# A helical minibinder against a CENP-V/GFA domain-containing protein

The starting design is a 63-residue minibinder that lays two helices and their connecting loop against its target, a CENP-V/GFA domain-containing protein from Pseudomonadota. Every structure and binding effect described here comes from computation, not experiment.

Target sequence: MSQKEYKGGCLCGNIKFIATGIPNFPHTCSCTMCQKHSGALTLCWVEFPKDVVQWIGEGGLPSLYRSSDYSSRAFCSRCGSSLGAIDDGPTVGLILGNFDNNGQQELIPLSHSYQESHPQWWEIEIKQE

Starting design: GKREAEYEAEDEAKVQAALAKLRSLLLLVAELRNMSDEDAEEYIAAQGDWLRAQLRRERRDRQ

Predicted complex (target, then binder):
């Protein structure tokens, strides 16, 4: 039986991905790097092994900005969309806002990182069904 | 200030709450329910290990 596929991409469609299998470590992050990378106060992330993420758009692989000693932030050079983080190790972080269908229960964030880094008037409530 | 043991207990409480939510999702989401018991426990353990590591990183960053 084939594993589930999660599809998404950038705003303009030039960069697209398919991630296959079970998502790992769904979480939010409000650290300042996530805020600067996206322009949003909070990002929702999910991780997959690199080898199950295919970059299938006409633009091929996303552009990378080396953001730390171990990882690069991925983005579309045509439209600017933040797409994720590609680690030197075996992991890709993808941003739920780029998924074509992001309301599925297995993508619900299980934890929230750096909540103290966003403004005190900003608060996220994740509804449990 | 807090001792290391107090931080670890607070972290573990957060980890157990997240894992309880994940176990509830295993009952509801067909794809996750189709895992063998061994695979499901390994998946759950990996989520917890990640979260413990993340909480430690966040605390270090606050120093």
């Amino acid at each position: 039986m084939s594993q589930k596929e999660y599809k998404g991409g950038c705003l303009c469609g030039n960069i697209k991905f398919i991630a296959t299998g079970i998502p790992n470590f769904p979480h939010t992050c409000s650290c300042t790097m996530c805020q600067k990378h996206s322009g949003a106060l909070t990002l929702c992330w999910v991780e997959f092994p690199k080898d199950v993420v295919q970059w299938i758009g006409e633009g091929g692989l996303p552009s990378l900005y080396r953001s730390s000693d171990y990882s690069s932030r991925a983005f579309c050079s045509r439209c600017g969309s933040s797409l994720g983080a590609i680690d030197d190790g075996p992991t890709v972080g993808l941003i739920l806002g780029n998924f074509d269908n992001n309301g599925q229960q297995e993508l619900i964030p299980l934890s929230h990182s750096y909540q103290e880094s966003h403004p005190q008037w900003w608060e996220i409530e994740i509804k449990q069904e | 200030g807090k001792r290391e043991a107090e931080y670890e207990a607070e972290d573990e409480a957060k980890v157990q709450a997240a894992l309880a939510k994940l176990r509830s999702l295993l009952l509801l989401v067909a794809e996750l329910r189709n895992m063998s018991d061994e695979d499901a426990e390994e998946y759950i353990a990996a989520q917890g290990d990640w979260l413990r590591a993340q909480l430690r990183r966040e605390r270090r960053d606050r120093q």

On helix 1, binder L22 rests on target L110, and binder V29 on target E106. The binder's loop residue M35 and helix 2 residue Y43 meet target I22. Further along helix 2, Q47 hydrogen-bonds to target N24 and the backbone of target F25, while W50 leans on that phenylalanine. Near the binder's C-terminus, E58 engages target S113 and Y114, and R62 forms a salt bridge with target E116.

Each design below is made from the best one so far, called the parent. Replacements always refer to the binder.

## Helix 1

The R33→F variant will presumably show weaker binding than the parent, going by the prediction. Binder R33, at the end of helix 1, has no stable partner in the starting design. The variant cannot be placed reliably on the target, so contacts don't explain the loss.

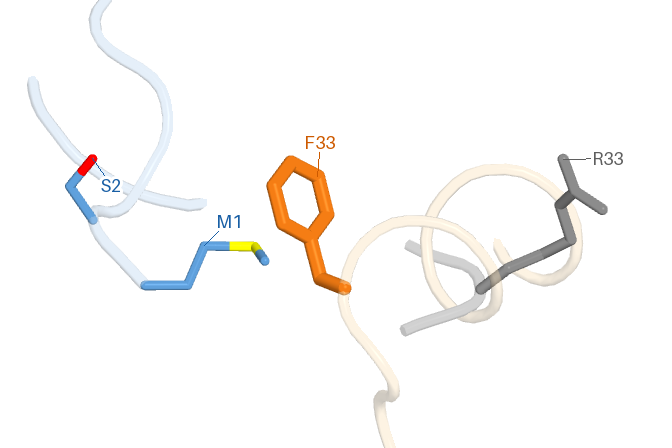
R33→F laid onto the parent's pose, with the old side chain gray, the new one orange, and target M1 and S2 blue. Throughout, dashed lines are the polar contacts of just the one model drawn; the text follows the consensus of the predictions, so the two can differ.

Against the target, L22→N is expected to make for a far better binder. Leucine only rests against target L110. Asparagine keeps that contact and adds hydrogen bonds to the L110 backbone and target Q128, suggesting that its amide satisfies polar groups a hydrocarbon cannot. This design becomes the parent.

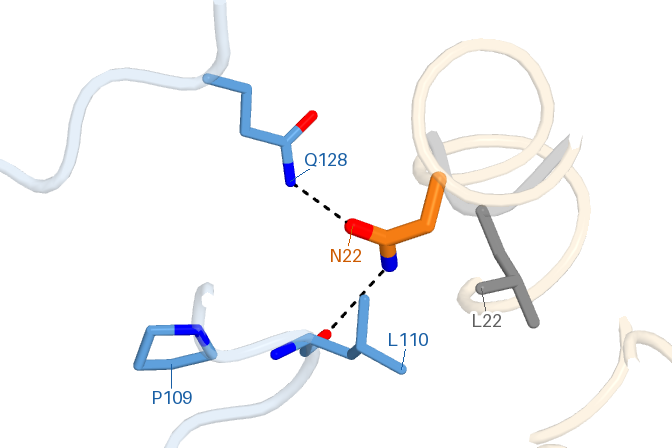
L22→N beside target P109, L110 and Q128.

## Helix 2 and the end of helix 1

As a result of Q47→Y + D61→E, predicted affinity decreases sharply. Tyrosine still hydrogen-bonds to target N24, but trades the bond to target F25's backbone for packing and leaves target L110. Binder D61 hydrogen-bonds to target Y70, whereas E61 only grazes target Q105. The whole binder sits differently, so neither replacement can be blamed alone.

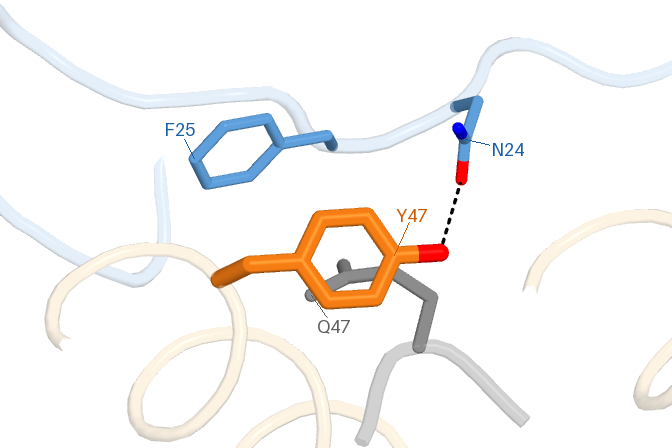
Q47→Y near target N24 and F25, with the parent laid onto the new pose.

The R33→F + Q47→H variant's affinity is estimated to be lower than the parent's. In this parent, binder R33 hydrogen-bonds to target Y6 and the target G21 backbone; phenylalanine offers only packing, though over a wider patch. Histidine stays against target F25 and L110 without glutamine's hydrogen bonds. Lost polar pairing at either site could be the cost.

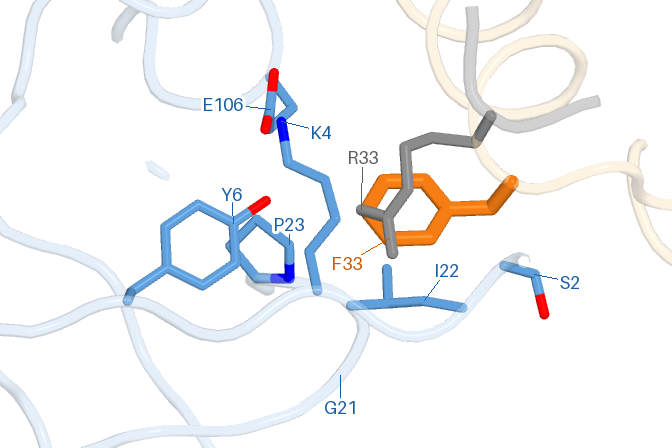
R33→F among target K4, Y6, G21, I22, P23 and E106.

E58→L + R60→A, compared with the parent, is predicted to reduce affinity greatly. In the parent, E58 hydrogen-bonds to target S113 and lies against target Y114, while R60 rests on target Y70. Leucine's side chain cannot make that bond and alanine has little reach, but with no dependable pose for the variant, this explanation is tentative.

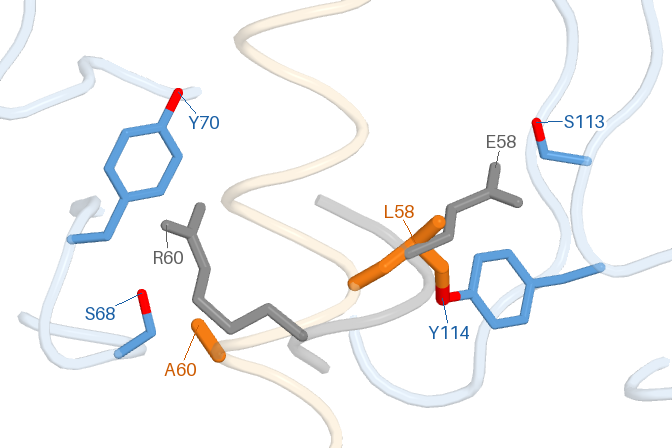
E58→L + R60→A with target S68, Y70, S113 and Y114.

The W50→Q variant probably binds less strongly, as modelled. Tryptophan, midway along helix 2, spreads across target N24, F25, E47 and T91, and glutamine keeps only F25. Binder M35 gains contact with target I22, but that apparently cannot make up for losing the broad indole ring.

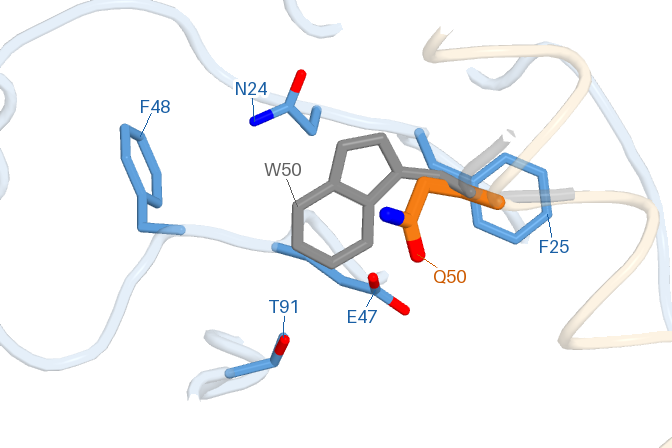
W50→Q facing target N24, F25, E47, F48 and T91.

## The polar contacts and the connecting loop

The N22→D + R60→F variant is expected to show weaker binding than the parent. Aspartate keeps the hydrogen bond to target Q128 but loses the one to target L110's backbone, plausibly because it lacks asparagine's donor NH₂. On helix 2, phenylalanine gives up arginine's contact with target Y70 and finds no lasting substitute.

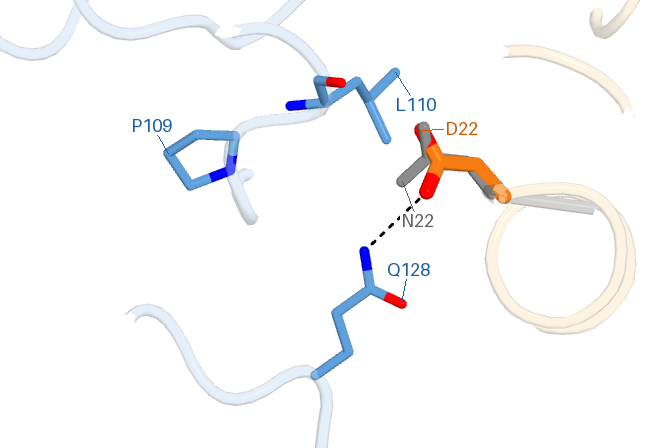
N22→D beside target P109, L110 and Q128.

Against the target, M35→V + Q47→E makes for a much worse predicted binder. M35 only brushes target I22 in the parent, while Q47 hydrogen-bonds to target N24 and the F25 backbone. Glutamate swaps a donor for a negative charge, which may suit that site poorly. However, the variant has no trustworthy pose, and the valine could also contribute.

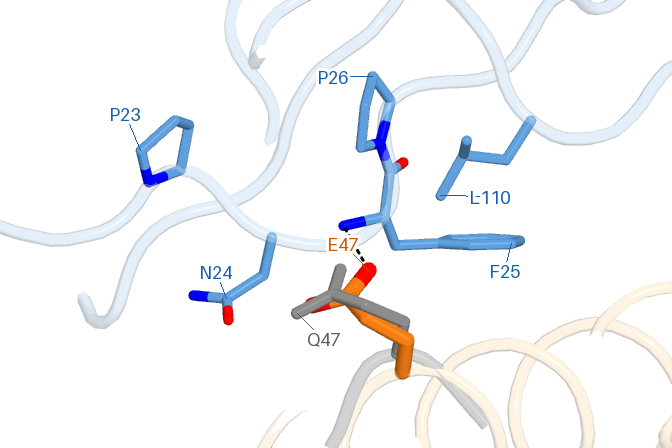
Q47→E with target P23, N24, F25, P26 and L110.

As a result of N22→E + R33→Q, computed affinity falls steeply. Like aspartate, glutamate at binder position 22 holds target Q128 but misses the target L110 backbone. Glutamine at 33 merely skims the surface where arginine hydrogen-bonds to target Y6 and G21. Helix 1 thus seems to loosen in both places.

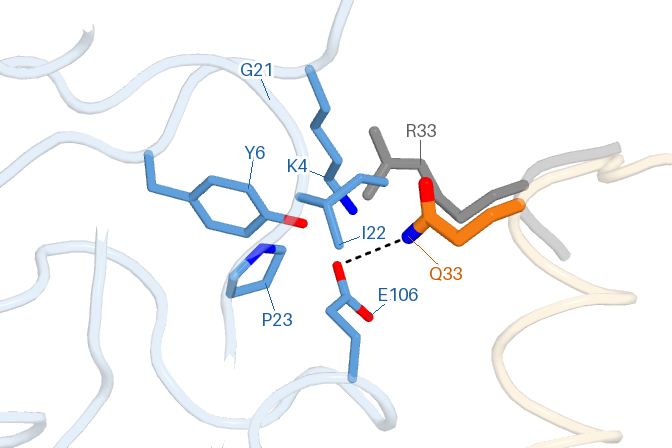
R33→Q among target K4, Y6, G21, I22, P23 and E106.

The R33→F + D39→E variant's affinity is estimated to be higher than the parent's. Arginine's hydrogen bonds go, but F33 nestles against target Q3, K4, I22 and E106, and its backbone hydrogen-bonds to target S2, as does binder N34. Early in helix 2, E39 reaches target M1, where the shorter aspartate has no steady partner.

The earlier F33 designs lose ground, so the gain may depend on the pair engaging the target's N-terminus together, though D39→E is never tested alone. Both replacements carry forward into the new parent.

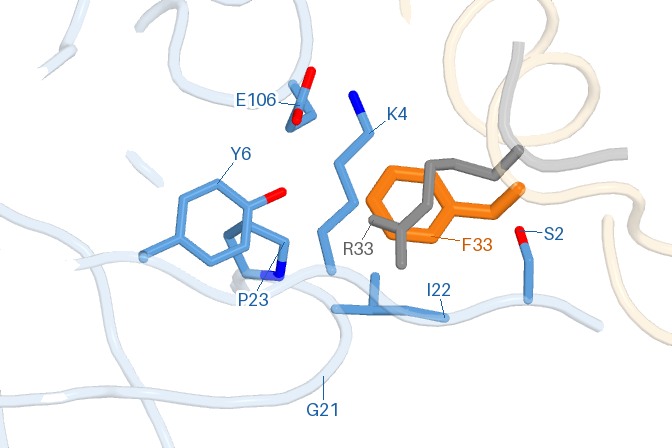
R33→F with target S2, K4, Y6, I22 and E106.

M35→Y + L51→W, compared with this parent, is predicted to reduce affinity. Tryptophan extends leucine's contact with target F25 to target L110 and S111. In the loop, however, tyrosine keeps target I22 but drops target M1, and binder F33 loses its bonds to target S2. Extra packing on helix 2 apparently does not repay a looser hold on the target's N-terminus.

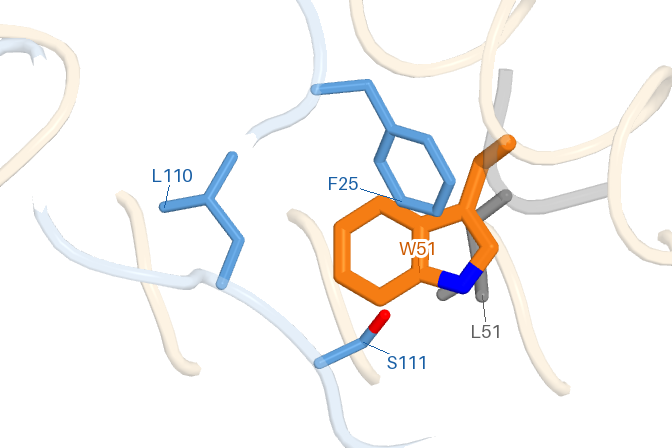
L51→W against target F25, L110 and S111.

The N34→G + Q47→N variant probably binds less strongly, according to the prediction. Glycine removes the loop's hydrogen bond to target S2, and neighbouring binder F33 lets go of S2 as well. Asparagine at 47 retains the bond to target F25's backbone but not to target N24, perhaps because it is one methylene shorter than glutamine.

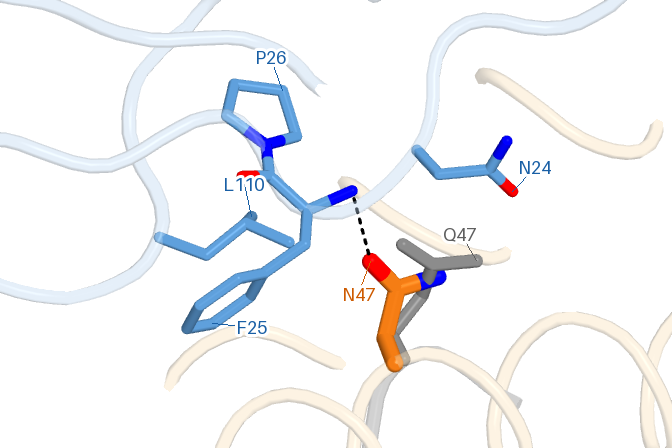
Q47→N near target N24, F25, P26 and L110.

## Both helices around target L110 and F25

The L25→K + Q47→Y variant will presumably bind more weakly than the parent, as computed. Binder L25 lies against target Q105, I108 and Q128; lysine keeps only Q128 of these and shifts onto target L110. Tyrosine touches target F25 and L110 but makes none of glutamine's hydrogen bonds. Binder N22 also loses its bond to target Q128, so either helix could be responsible.

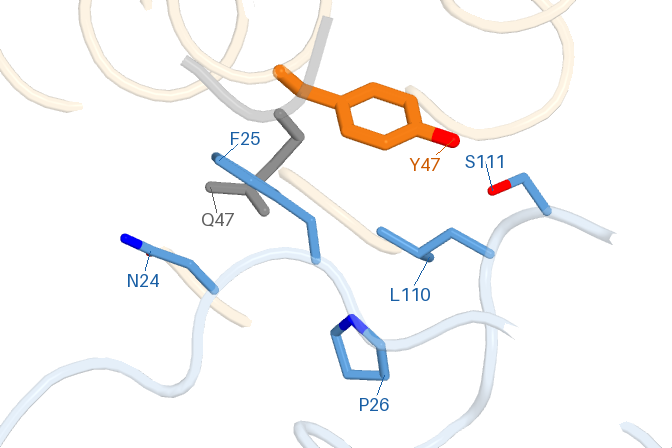
Q47→Y with target N24, F25, P26, L110 and S111.

Against the target, N22→H + M35→Y is expected to make for a worse binder. Histidine reproduces asparagine's hydrogen bonds to target L110 and Q128. Tyrosine again loses target M1, and the backbone pairing of binder F33 with target S2 breaks. That points toward the loop, although binder L25 and L28 also shed contacts, so histidine is not cleared.

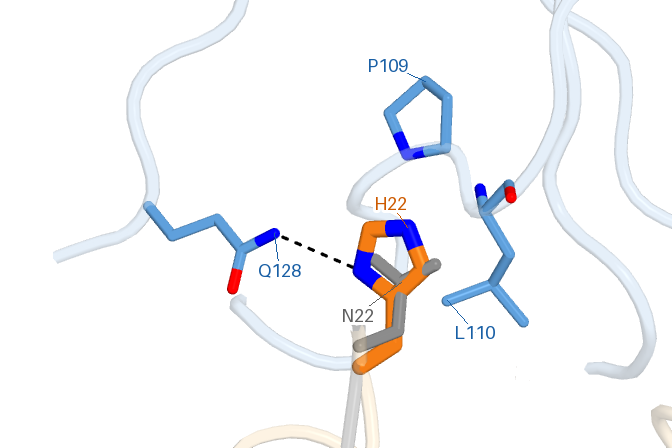
N22→H beside target P109, L110 and Q128.

With L51→M + R62→N, predicted affinity roughly holds. Methionine sits on target F25 as leucine does. Asparagine gives up arginine's salt bridge to target E116 but stays against target Y114 and adds a hydrogen bond to it, which may be an even trade. With no clear gain, the parent stays.

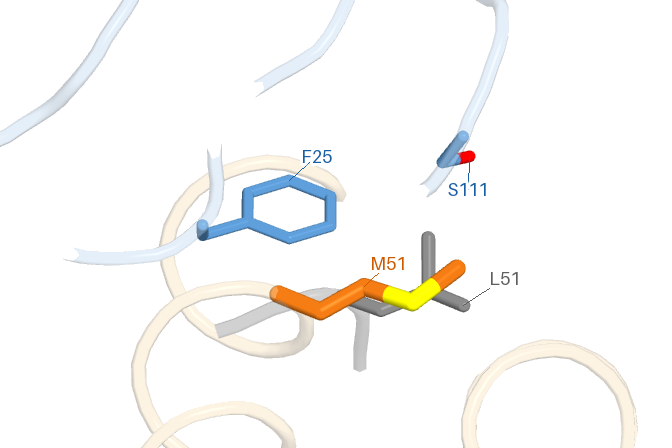
L51→M next to target F25 and S111.

## The helix 1 face and the loop

The F33→A + M35→Y variant's affinity is estimated to be far lower than the parent's. Alanine keeps none of phenylalanine's contacts, tyrosine hardly reaches target I22, and binder N34 and E39 release target S2 and M1. A new salt bridge from binder R60 to target D69 doesn't compensate. The other Y35 designs suffer less, which suggests, without isolating it, that the F33 ring supports this corner.

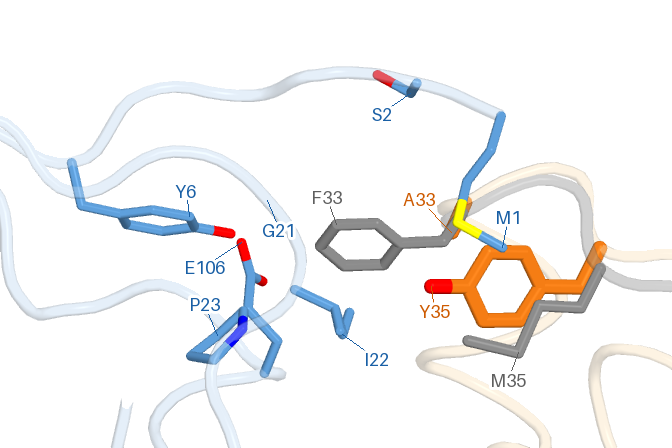
F33→A + M35→Y with target M1, S2, Y6, I22 and E106.

V29→R, compared with the parent, is predicted to reduce affinity substantially. Valine simply rests on target E106, whereas arginine hydrogen-bonds to the backbones of target Q105, E106 and I108. Meanwhile, binder N22 loses its bonds to target L110 and Q128, and binder L25 leaves target I108. The long side chain seems to win its contacts by displacing more valuable ones.

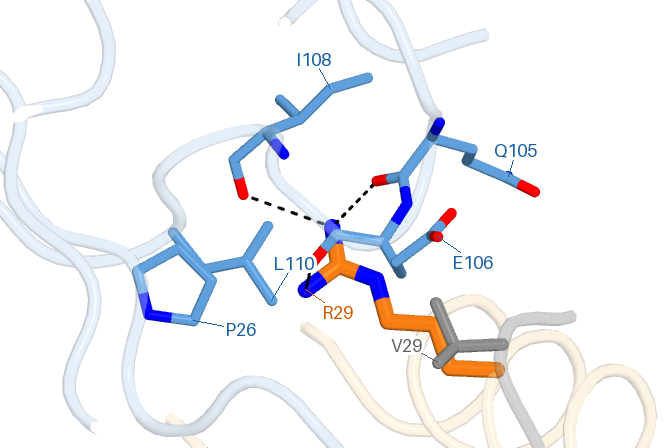
V29→R among target P26, Q105, E106, I108 and L110.

The A18→F + L28→R variant probably binds more strongly, as modelled. Alanine scarcely reaches target L110, while phenylalanine covers target F25, L110 and S111. Arginine turns leucine's packing against target Q105 into a hydrogen bond and adds one to target Q128's backbone. Either the filled space or the new polar pairing could supply the gain, and both replacements are kept.

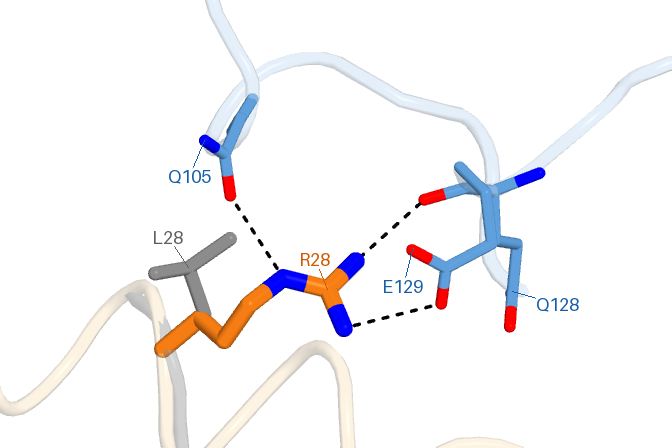
L28→R with target Q105, Q128 and E129.

## The whole interface

The best design overall carries A18→F + L22→N + L28→R + R33→F + D39→E. It is predicted to bind far better than the starting design, and its interface is modelled with confidence.

Its sequence: GKREAEYEAEDEAKVQAFLAKNRSLLLRVAELFNMSDEEAEEYIAAQGDWLRAQLRRERRDRQ

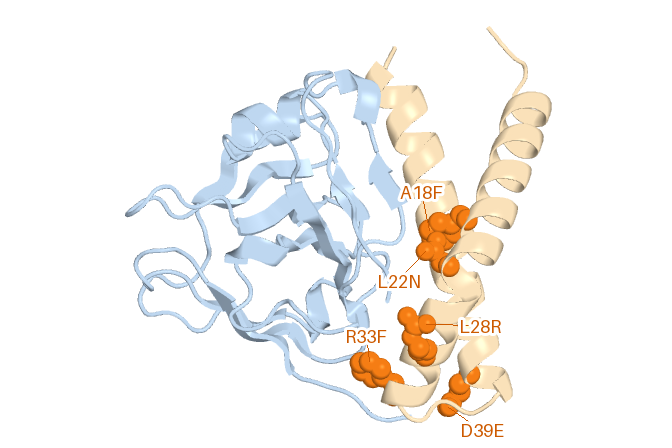
The final complex, with the target pale blue, the binder pale orange, and side chains that differ from the start as orange spheres.

On helix 1, the predictions favor a small neutral amide at binder position 22, able to bond with target Q128 and the L110 backbone. This is the only gain traced to a single replacement. Around it they favor leucine at 25, compact valine at 29, and an aromatic at 18 paired with arginine at 28. At the target's N-terminus, they prefer binder F33, N34, M35 and E39 as a group.

On helix 2, they favor glutamine at 47 for target N24 and the F25 backbone, with a broad aromatic at 50. Binder E58, R60 and D61 are worth keeping for target S113, Y114 and Y70, though each is changed only alongside another residue. Positions 51 and 62 tolerate methionine and asparagine together.

The predictions argue against arginine at 29 and glutamine at 50. On the evidence of paired replacements, they also disfavor acids at 22, alanine at 33, tyrosine at 35 and every substitute tried at 47. Above all, they discourage adding contacts at the expense of the hydrogen bonds to the target's backbone at S2, F25 and L110.